A binder at this site faced a mixed chemical problem: a largely helical surface on which hydrophobic side chains lay among lysines, arginines, histidines and a glutamate. Covering nonpolar surface is generally favorable, but polar groups stripped of water need new partners. The target was a transcriptional regulator, and the binder an antibody Fv. All structures and outcomes here were computed, and none was tested experimentally.

Target sequence: MTANEQIIALVKPEYLKKIPKIFRKHATESTCKLIAREHVDLYKAFEDGEPTESQKQEMTDLINGIFEERMKKHKMM

Starting design: VH: QVQLQESGPGLVKPSQTLSLTCSFSGFSEPLSDMGVGWIRQPSGKGLEWLAYIDVNDNTEYNPSLKSRLTISKDTSKNQVSLKITSVTAADTAVYFCARSDWFAFDYWGQGTLVTVSS VL: DIQMTQSTSSLSASVGDRVTITCRASQRIGNNLAWYQQKPGKAVKLLIYYASRLRSGVPSRFSGSGSGTDYTLTISSLQQEDFATYFCQQIYSFPITFGQGTKLEIK

Predicted starting complex, target first:
Amino acid sequence: MTANEQIIALVKPEYLKKIPKIFRKHATESTCKLIAREHVDLYKAFEDGEPTESQKQEMTDLINGIFEERMKKHKMM
Amino acid sequence: QVQLQESGPGLVKPSQTLSLTCSFSGFSEPLSDMGVGWIRQPSGKGLEWLAYIDVNDNTEYNPSLKSRLTISKDTSKNQVSLKITSVTAADTAVYFCARSDWFAFDYWGQGTLVTVSS
Amino acid sequence: DIQMTQSTSSLSASVGDRVTITCRASQRIGNNLAWYQQKPGKAVKLLIYYASRLRSGVPSRFSGSGSGTDYTLTISSLQQEDFATYFCQQIYSFPITFGQGTKLEIK
């Protein structure tokens, strides 16, 4: 699995369901690009292989927080 | 101020290739983080989707025109282009580009008219 | 392919009127529907997405409703600037398709 595939797997399914199917890749991949730019060390842990359980939890909180902010902006929560 | 601007030849002869460019300015995110579509509208007619390119450069084409269409991004120029080969009078239309957010095409250009005529 | 049908191509109304524009999909689209406003020579404007969500900056007199195959755009009190053509669009699956448009004209 690529780093992006591992990170995207951490997103809550209910968030993805609210995004039109044809735009889900836009949402997930653009978020991964943002994370790679702004959270370099955390992203690198996923690129380099097996992130620690602490790093997995940190990434889970990060990506779901980004999705939550977007969902609240669009009144989806 | 965010803006998409279409640029095209105005007039194209039948059988030639139509080339269109969409330029992006004022957006906080780079073009590499955007999905972009092309839509056209013949005079007095409805909107017809042509092509879409996602953040990973995966492409989708309207199957009625698929073999004639090519969409691409040039992130160094902040531009998306569309080519339509072997044009006929049926390709006369106003051409729009539009960027996708997570939910819809949230920004559109003003459109550029292309006329296919001898 | 999912066909989107706007059965009314042209609609006449006066300022202050309540206007309803309908859109029907040839199959269920799971609220993956947007409404757009078009004026000649202007960029198309997104009004409503996900069937009922108002885009930031769009006046609250605009609303969207519906589910399954049947969707509506409502303008609660028509203003002079609302005379335009309105398109629905499905974004459930490729190919992306639009309704034929409903032109809203001054009476």
């Amino acid at each position: 699995m690529t780093a992006n595939e591992q990170i995207i797997a951490l997103v809550k399914p209910e968030y993805l369901k609210k995004i039109p199917k044809i735009f889900r890749k836009h949402a997930t991949e653009s978020t991964c690009k943002l994370i790679a730019r702004e959270h370099v060390d955390l992203y690198k842990a996923f690129e380099d292989g097996e992130p620690t359980e602490s790093q997995k939890q940190e990434m889970t909180d990060l990506i779901n927080g980004i999705f939550e902010e977007r969902m609240k902006k669009h009144k989806m929560m | 101020q965010v803006q998409l601007q279409e640029s095209g030849p105005g007039l194209v002869k039948p059988s030639q290739t139509l080339s269109l460019t969409c330029s992006f300015s004022g957006f906080s995110e780079p073009l590499s983080d955007m999905g972009v579509g092309w839509i056209r509208q013949p005079s007095g007619k409805g909107l017809e989707w042509l092509a879409y390119i996602d953040v990973n450069d995966n492409t989708e084409y309207n199957p009625s025109l698929k073999s004639r269409l090519t969409i691409s991004k040039d992130t160094s120029k902040n531009q998306v282009s569309l080519k339509i080969t072997s044009v006929t009078a049926a390709d006369t239309a106003v051409y729009f580009c539009a960027r996708s957010d997570w939910f819809a095409f949230d920004y559109w250009g003003q459109g550029t008219l292309v006329t296919v005529s001898s | 392919d999912i066909q989107m049908t706007q059965s009314t191509s042209s609609l006449s109304a006066s300022v202050g009127d309540r206007v309803t524009i309908t859109c029907r999909a040839s199959q269920r689209i799971g609220n993956n529907l947007a409404w757009y406003q078009q004026k000649p020579g202007k960029a198309v404007k997104l009004l409503i997405y996900y069937a009922s969500r108002l885009r930031s900056g769009v006046p609250s007199r605009f609303s969207g409703s519906g589910s399954g195959t049947d969707y509506t755009l409502t303008i609660s009190s028509l203003q002079q600037e609302d005379f335009a053509t309105y398109f629905c669009q499905q974004i459930y699956s490729f190919p992306i398709t639009f309704g034929q448009g409903t032109k809203l004209e001054i009476k």

Numbering runs sequentially along each chain. Binder residues are marked VH or VL, and unmarked residues belong to the target. Each trial was compared with the baseline, the best design up to that point.

## Trial 1: VH 101

With VH Asp101Met in CDR-H3, the binder was predicted to bind about as well as before. Aspartate had only grazed target Phe23, His26 and His74, and methionine grazed just the first two, so little was at stake. The starting design remained the baseline.

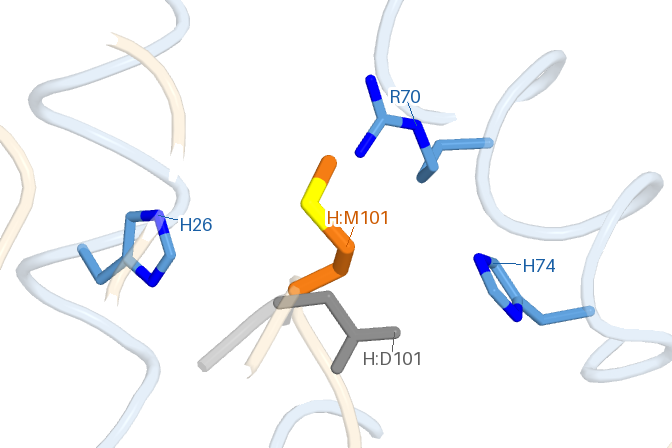
VH Asp101Met near target His26, Arg70 and His74, with the old side chain gray, the new one orange and target residues blue. In every panel, a dashed line is a polar contact in that particular model; the text counts only contacts that most of the models share.

## Trial 2: VL 91

The predicted grip of the VL Ile91Leu variant tightened, and it became the baseline. Both isomers lay against target Pro20, Ile22 and Phe23, but leucine added a hydrogen bond between the CDR-L3 backbone and that of Ile22. New polar contacts elsewhere, to Lys21, His26 and Lys33, suggested that moving the side-chain branch let the interface settle differently.

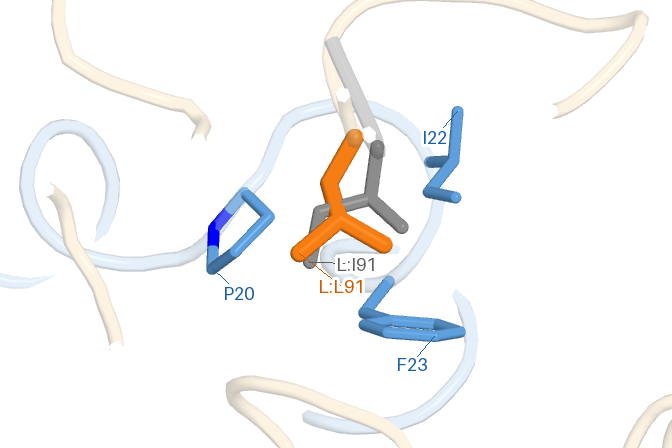
VL Ile91Leu beside target Pro20, Ile22 and Phe23.

## Trial 3: VL 50 and 54

The CDR-L2 pair VL Tyr50Glu and VL Leu54Gln looked like a wash in the model and was not kept. Glutamate retained contact with target Met76 but exchanged tyrosine's contacts at Lys17 and Lys18 for Pro20. VL position 54 had no steady partner in either form.

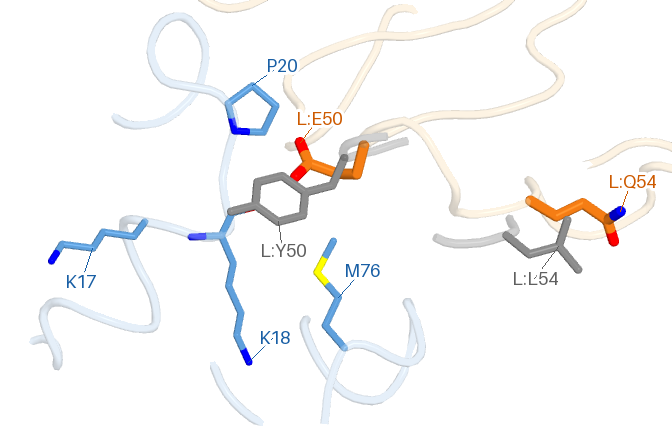
VL Tyr50Glu and VL Leu54Gln with target Lys17, Lys18, Pro20 and Met76.

## Trial 4: VH 56 and VL 91

With VH Asn56Gly and VL Leu91Arg in place, predicted binding was far worse, and both were dropped. The asparagine had hydrogen-bonded to target Glu29, while the leucine had covered a hydrophobic patch. Burying arginine there could be costly, but the complex could not be modelled reliably, and neither mutation was tested alone.

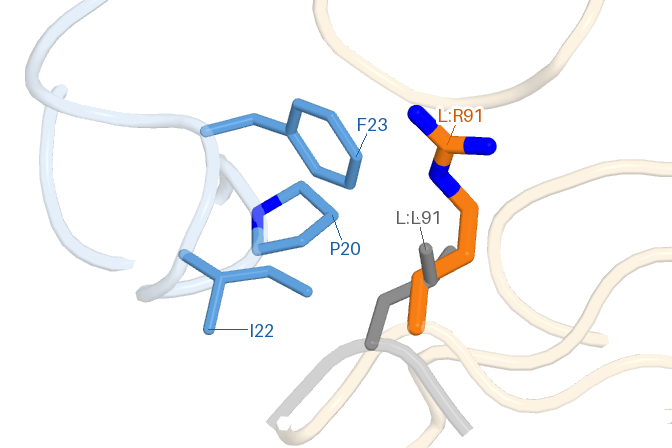
VL Leu91Arg with target Pro20, Ile22 and Phe23.

## Trial 5: VL 32

The modelled grip of the VL Asn32Asp variant tightened greatly, making it the baseline. Like asparagine, this CDR-L1 aspartate touched target Pro20 and hydrogen-bonded to the Lys21 backbone, so its direct contacts did not explain the gain. A negative charge may have suited the basic neighborhood of Lys21 and Arg24.

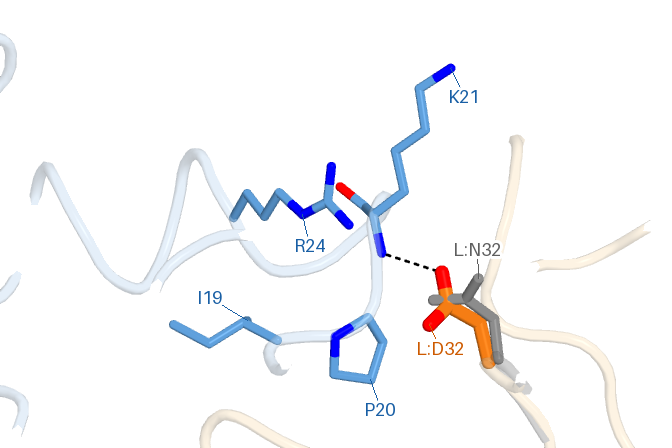
VL Asn32Asp among target Ile19, Pro20, Lys21 and Arg24.

## Trial 6: VH 102

The VH Trp102Phe mutant looked like a step backward in the predictions, so tryptophan stayed. From CDR-H3, it had reached target Ile19, Ala27, Phe67 and Arg70. Phenylalanine kept Ala27 and Arg70 but traded the two large hydrophobic partners for His26 and Ser30. The smaller ring probably could not span the same nonpolar surface.

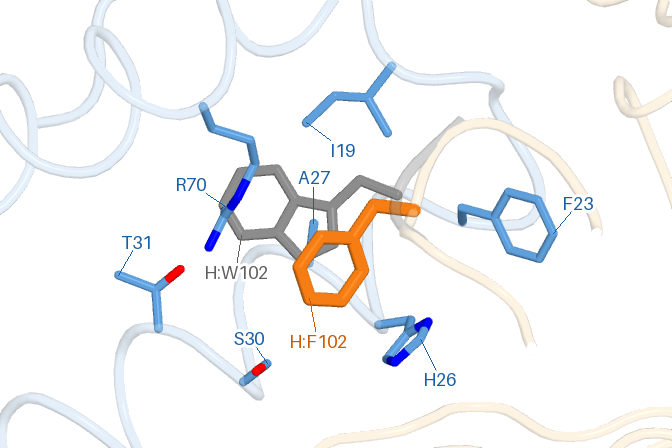
VH Trp102Phe with target Ile19, His26, Ala27, Ser30 and Arg70.

## Trial 7: VH 55 and VL 91

With VH Val55Asn and VL Leu91Val, the binder was expected to bind less well, and the baseline stood. Asparagine hydrogen-bonded to target His26 but gave up packing against Glu29, Ser30 and Lys33. The new VL valine kept leucine's hydrophobic partners but lost a backbone hydrogen bond to Lys21. Either loss could have mattered.

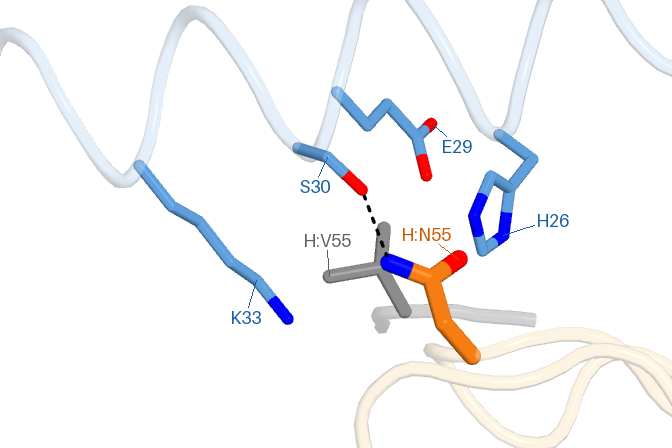
VH Val55Asn beside target His26, Glu29, Ser30 and Lys33.

## Trial 8: VL 32

The computed grip of the VL Asp32Pro variant loosened, so aspartate was retained. Proline still rested on target Pro20, but the hydrogen bond to the Lys21 backbone disappeared. Losing that bond and the negative charge plausibly contributed, as might proline's constraint on the loop.

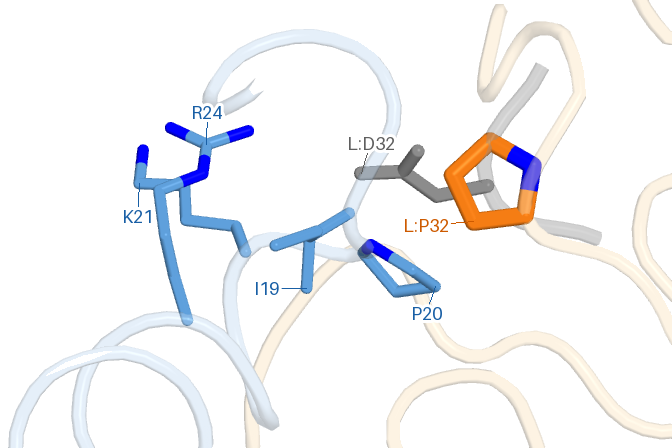
VL Asp32Pro near target Pro20, Lys21 and Arg24.

## Trial 9: VH 52 and VL 53

Combining VH Tyr52Val with VL Arg53Tyr looked about neutral in the model, and neither was adopted. Valine lost the aromatic contact with target Phe23. Where arginine had touched Met76, the new tyrosine also met Lys75 and hydrogen-bonded to Lys18. A loss and a gain may have cancelled.

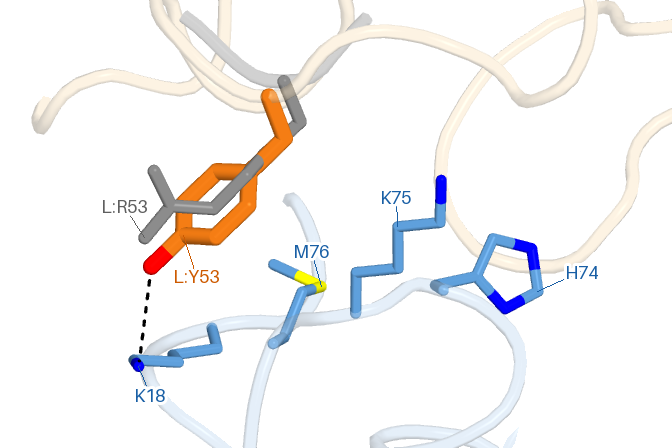
VL Arg53Tyr with target Lys18, His74, Lys75 and Met76.

## Trial 10: VH 35 and 103

With VH Gly35Asp and VH Phe103His in place, predicted binding fell sharply, and the pair was discarded. Glycine had brushed target His26, whereas aspartate found no steady partner. Phenylalanine had covered Ile19, Pro20, Met71, His74 and Met76; the more polar histidine packed only against Met76 and hydrogen-bonded to the His74 backbone. The binder shifted, breaking the salt bridges from VH Asp33 to Lys33 and Arg37. Lost hydrophobic packing and a poorly accommodated charge were both plausible causes.

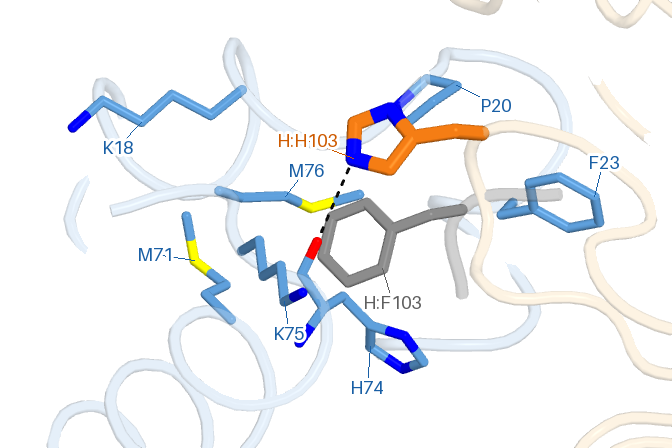
VH Phe103His among target Pro20, Met71, His74 and Met76.

## Trial 11: VH 35 and VL 53

The predicted grip of the variant carrying VH Gly35Ala and VL Arg53Ile tightened, and both entered the baseline. In CDR-H1, alanine's extra methyl turned a glancing contact with target His26 into packing. Isoleucine leaned on Lys75, where arginine had met Met76, and the VL Leu54 backbone gained a hydrogen bond to Lys75. The credit could not be divided between the mutations.

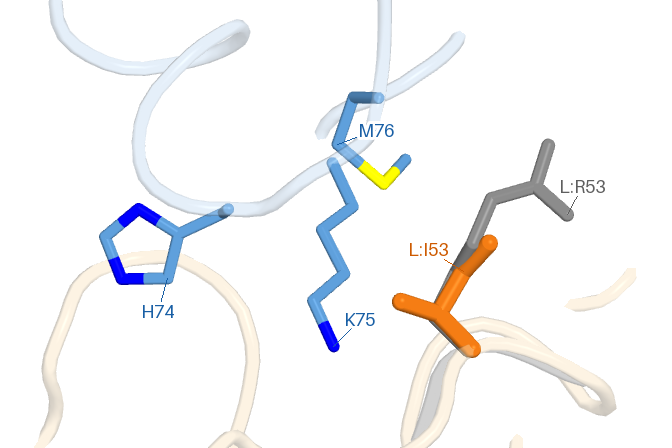
VL Arg53Ile beside target His74, Lys75 and Met76.

## Trial 12: VH 55

The VH Val55Gln mutant looked like a wash in the predictions and was set aside. Glutamine preserved valine's packing against target Glu29, Ser30 and Lys33, and His26 still had a hydrogen bond. Elsewhere, a salt bridge formed to Lys25 while one to Lys33 broke, perhaps an even exchange.

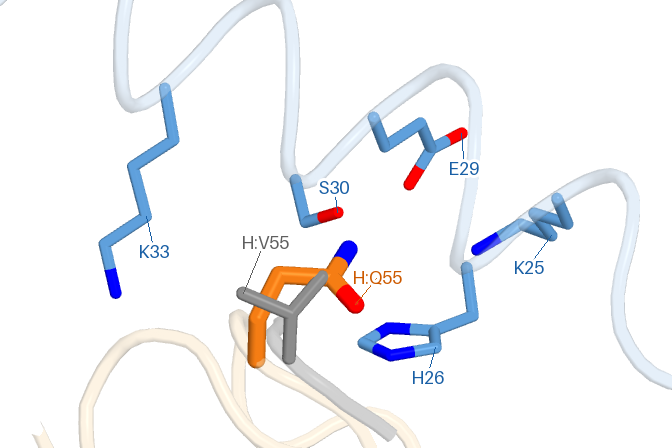
VH Val55Gln with target Lys25, His26, Glu29, Ser30 and Lys33.

## Trial 13: VH 54 and 55

With VH Asp54Asn and VH Val55Ala in CDR-H2, modelled binding was about the same, leaving the baseline unchanged. Asparagine replaced a like-charge encounter with target Glu29 by a hydrogen bond. Alanine packed against only Ser30 of valine's four partners, although its backbone bonded to His26 and Lys33. Relieved repulsion may have offset reduced packing.

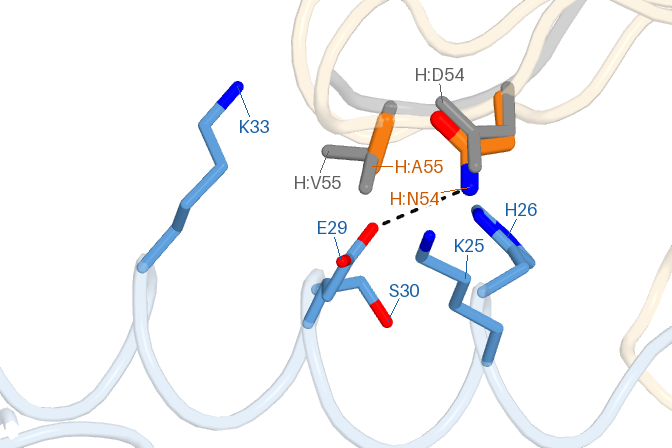
VH Asp54Asn and VH Val55Ala near target His26, Glu29, Ser30 and Lys33.

## Trial 14: VH 52 and VL 96

The computed grip of the variant with VH Tyr52Trp and VL Ile96Tyr loosened greatly, and neither was kept. Tryptophan retained target Phe23 and added His26, while the VL tyrosine still met Ile22. However, VH Asp54 lost its packing and VH Val55 its hydrogen bond with His26. Two larger side chains may have crowded the interface, though the contacts hardly explained so large a drop.

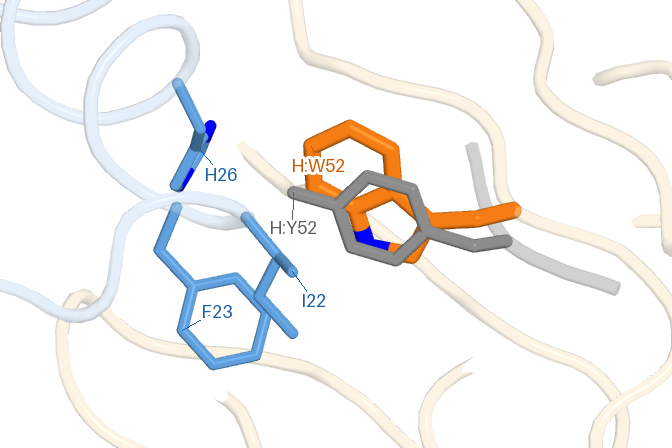
VH Tyr52Trp beside target Ile22, Phe23 and His26.

## Trial 15: VH 35

The VH Ala35Asp mutant looked like a step backward in the model, so alanine stayed. Aspartate only skimmed target His26, against which alanine had packed, and VH Val55 also lost hold of that histidine. Consistent with trial 10, this position seemed ill suited to a carboxylate, which is costly to remove from water.

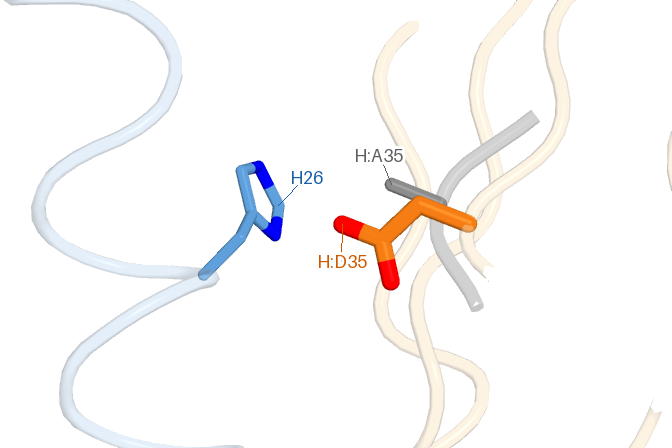
VH Ala35Asp beside target His26.

## Trial 16: VH 55

With VH Val55Pro in place, the binder was predicted to bind about equally well, and valine remained. Proline, which lacks a backbone NH, lost the hydrogen bond to target His26 but still packed against His26, Glu29, Ser30 and Lys33. New backbone bonds from VH Asp33 and VH Asn56 may have compensated.

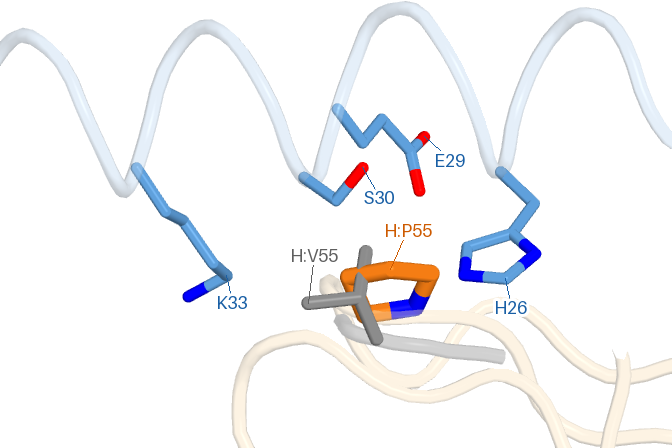
VH Val55Pro with target His26, Glu29, Ser30 and Lys33.

## What the predictions favored

The best design came from trial 11 and carried VH Gly35Ala, VL Asn32Asp, VL Arg53Ile and VL Ile91Leu. It was predicted to bind far better than the start, with a confidently modelled interface.

Final design: VH: QVQLQESGPGLVKPSQTLSLTCSFSGFSEPLSDMAVGWIRQPSGKGLEWLAYIDVNDNTEYNPSLKSRLTISKDTSKNQVSLKITSVTAADTAVYFCARSDWFAFDYWGQGTLVTVSS VL: DIQMTQSTSSLSASVGDRVTITCRASQRIGNDLAWYQQKPGKAVKLLIYYASILRSGVPSRFSGSGSGTDYTLTISSLQQEDFATYFCQQLYSFPITFGQGTKLEIK

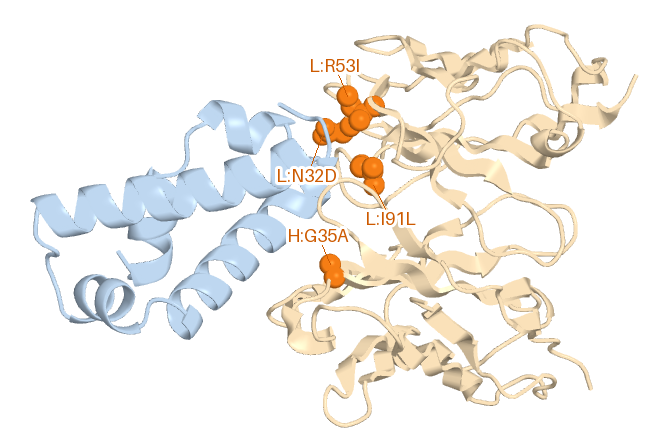
The final complex, with the target pale blue, the binder pale orange and side chains that differ from the start as orange spheres.

The predictions favored a hydrophobic center with well-placed polar partners around it. The large aromatics VH Trp102 and VH Phe103 covered the surface around target Ile19, Phe67 and Met71, while leucine at VL 91 fitted Pro20, Ile22 and Phe23. Aspartate was strongly preferred to asparagine at VL 32, and VH Asp33 paired with Lys33 and Arg37. A small nonpolar alanine at VH 35 and isoleucine at VL 53 were favored together. VH 55 was permissive, accepting valine, glutamine or proline.

The changes to avoid, by these predictions, were a smaller ring at VH 102, aspartate at VH 35 and proline at VL 32. Arginine at VL 91, histidine at VH 103, added bulk at VH 52 and VL 96, and asparagine at VH 55 with valine at VL 91 were also suspect, but each was seen only in a double mutant.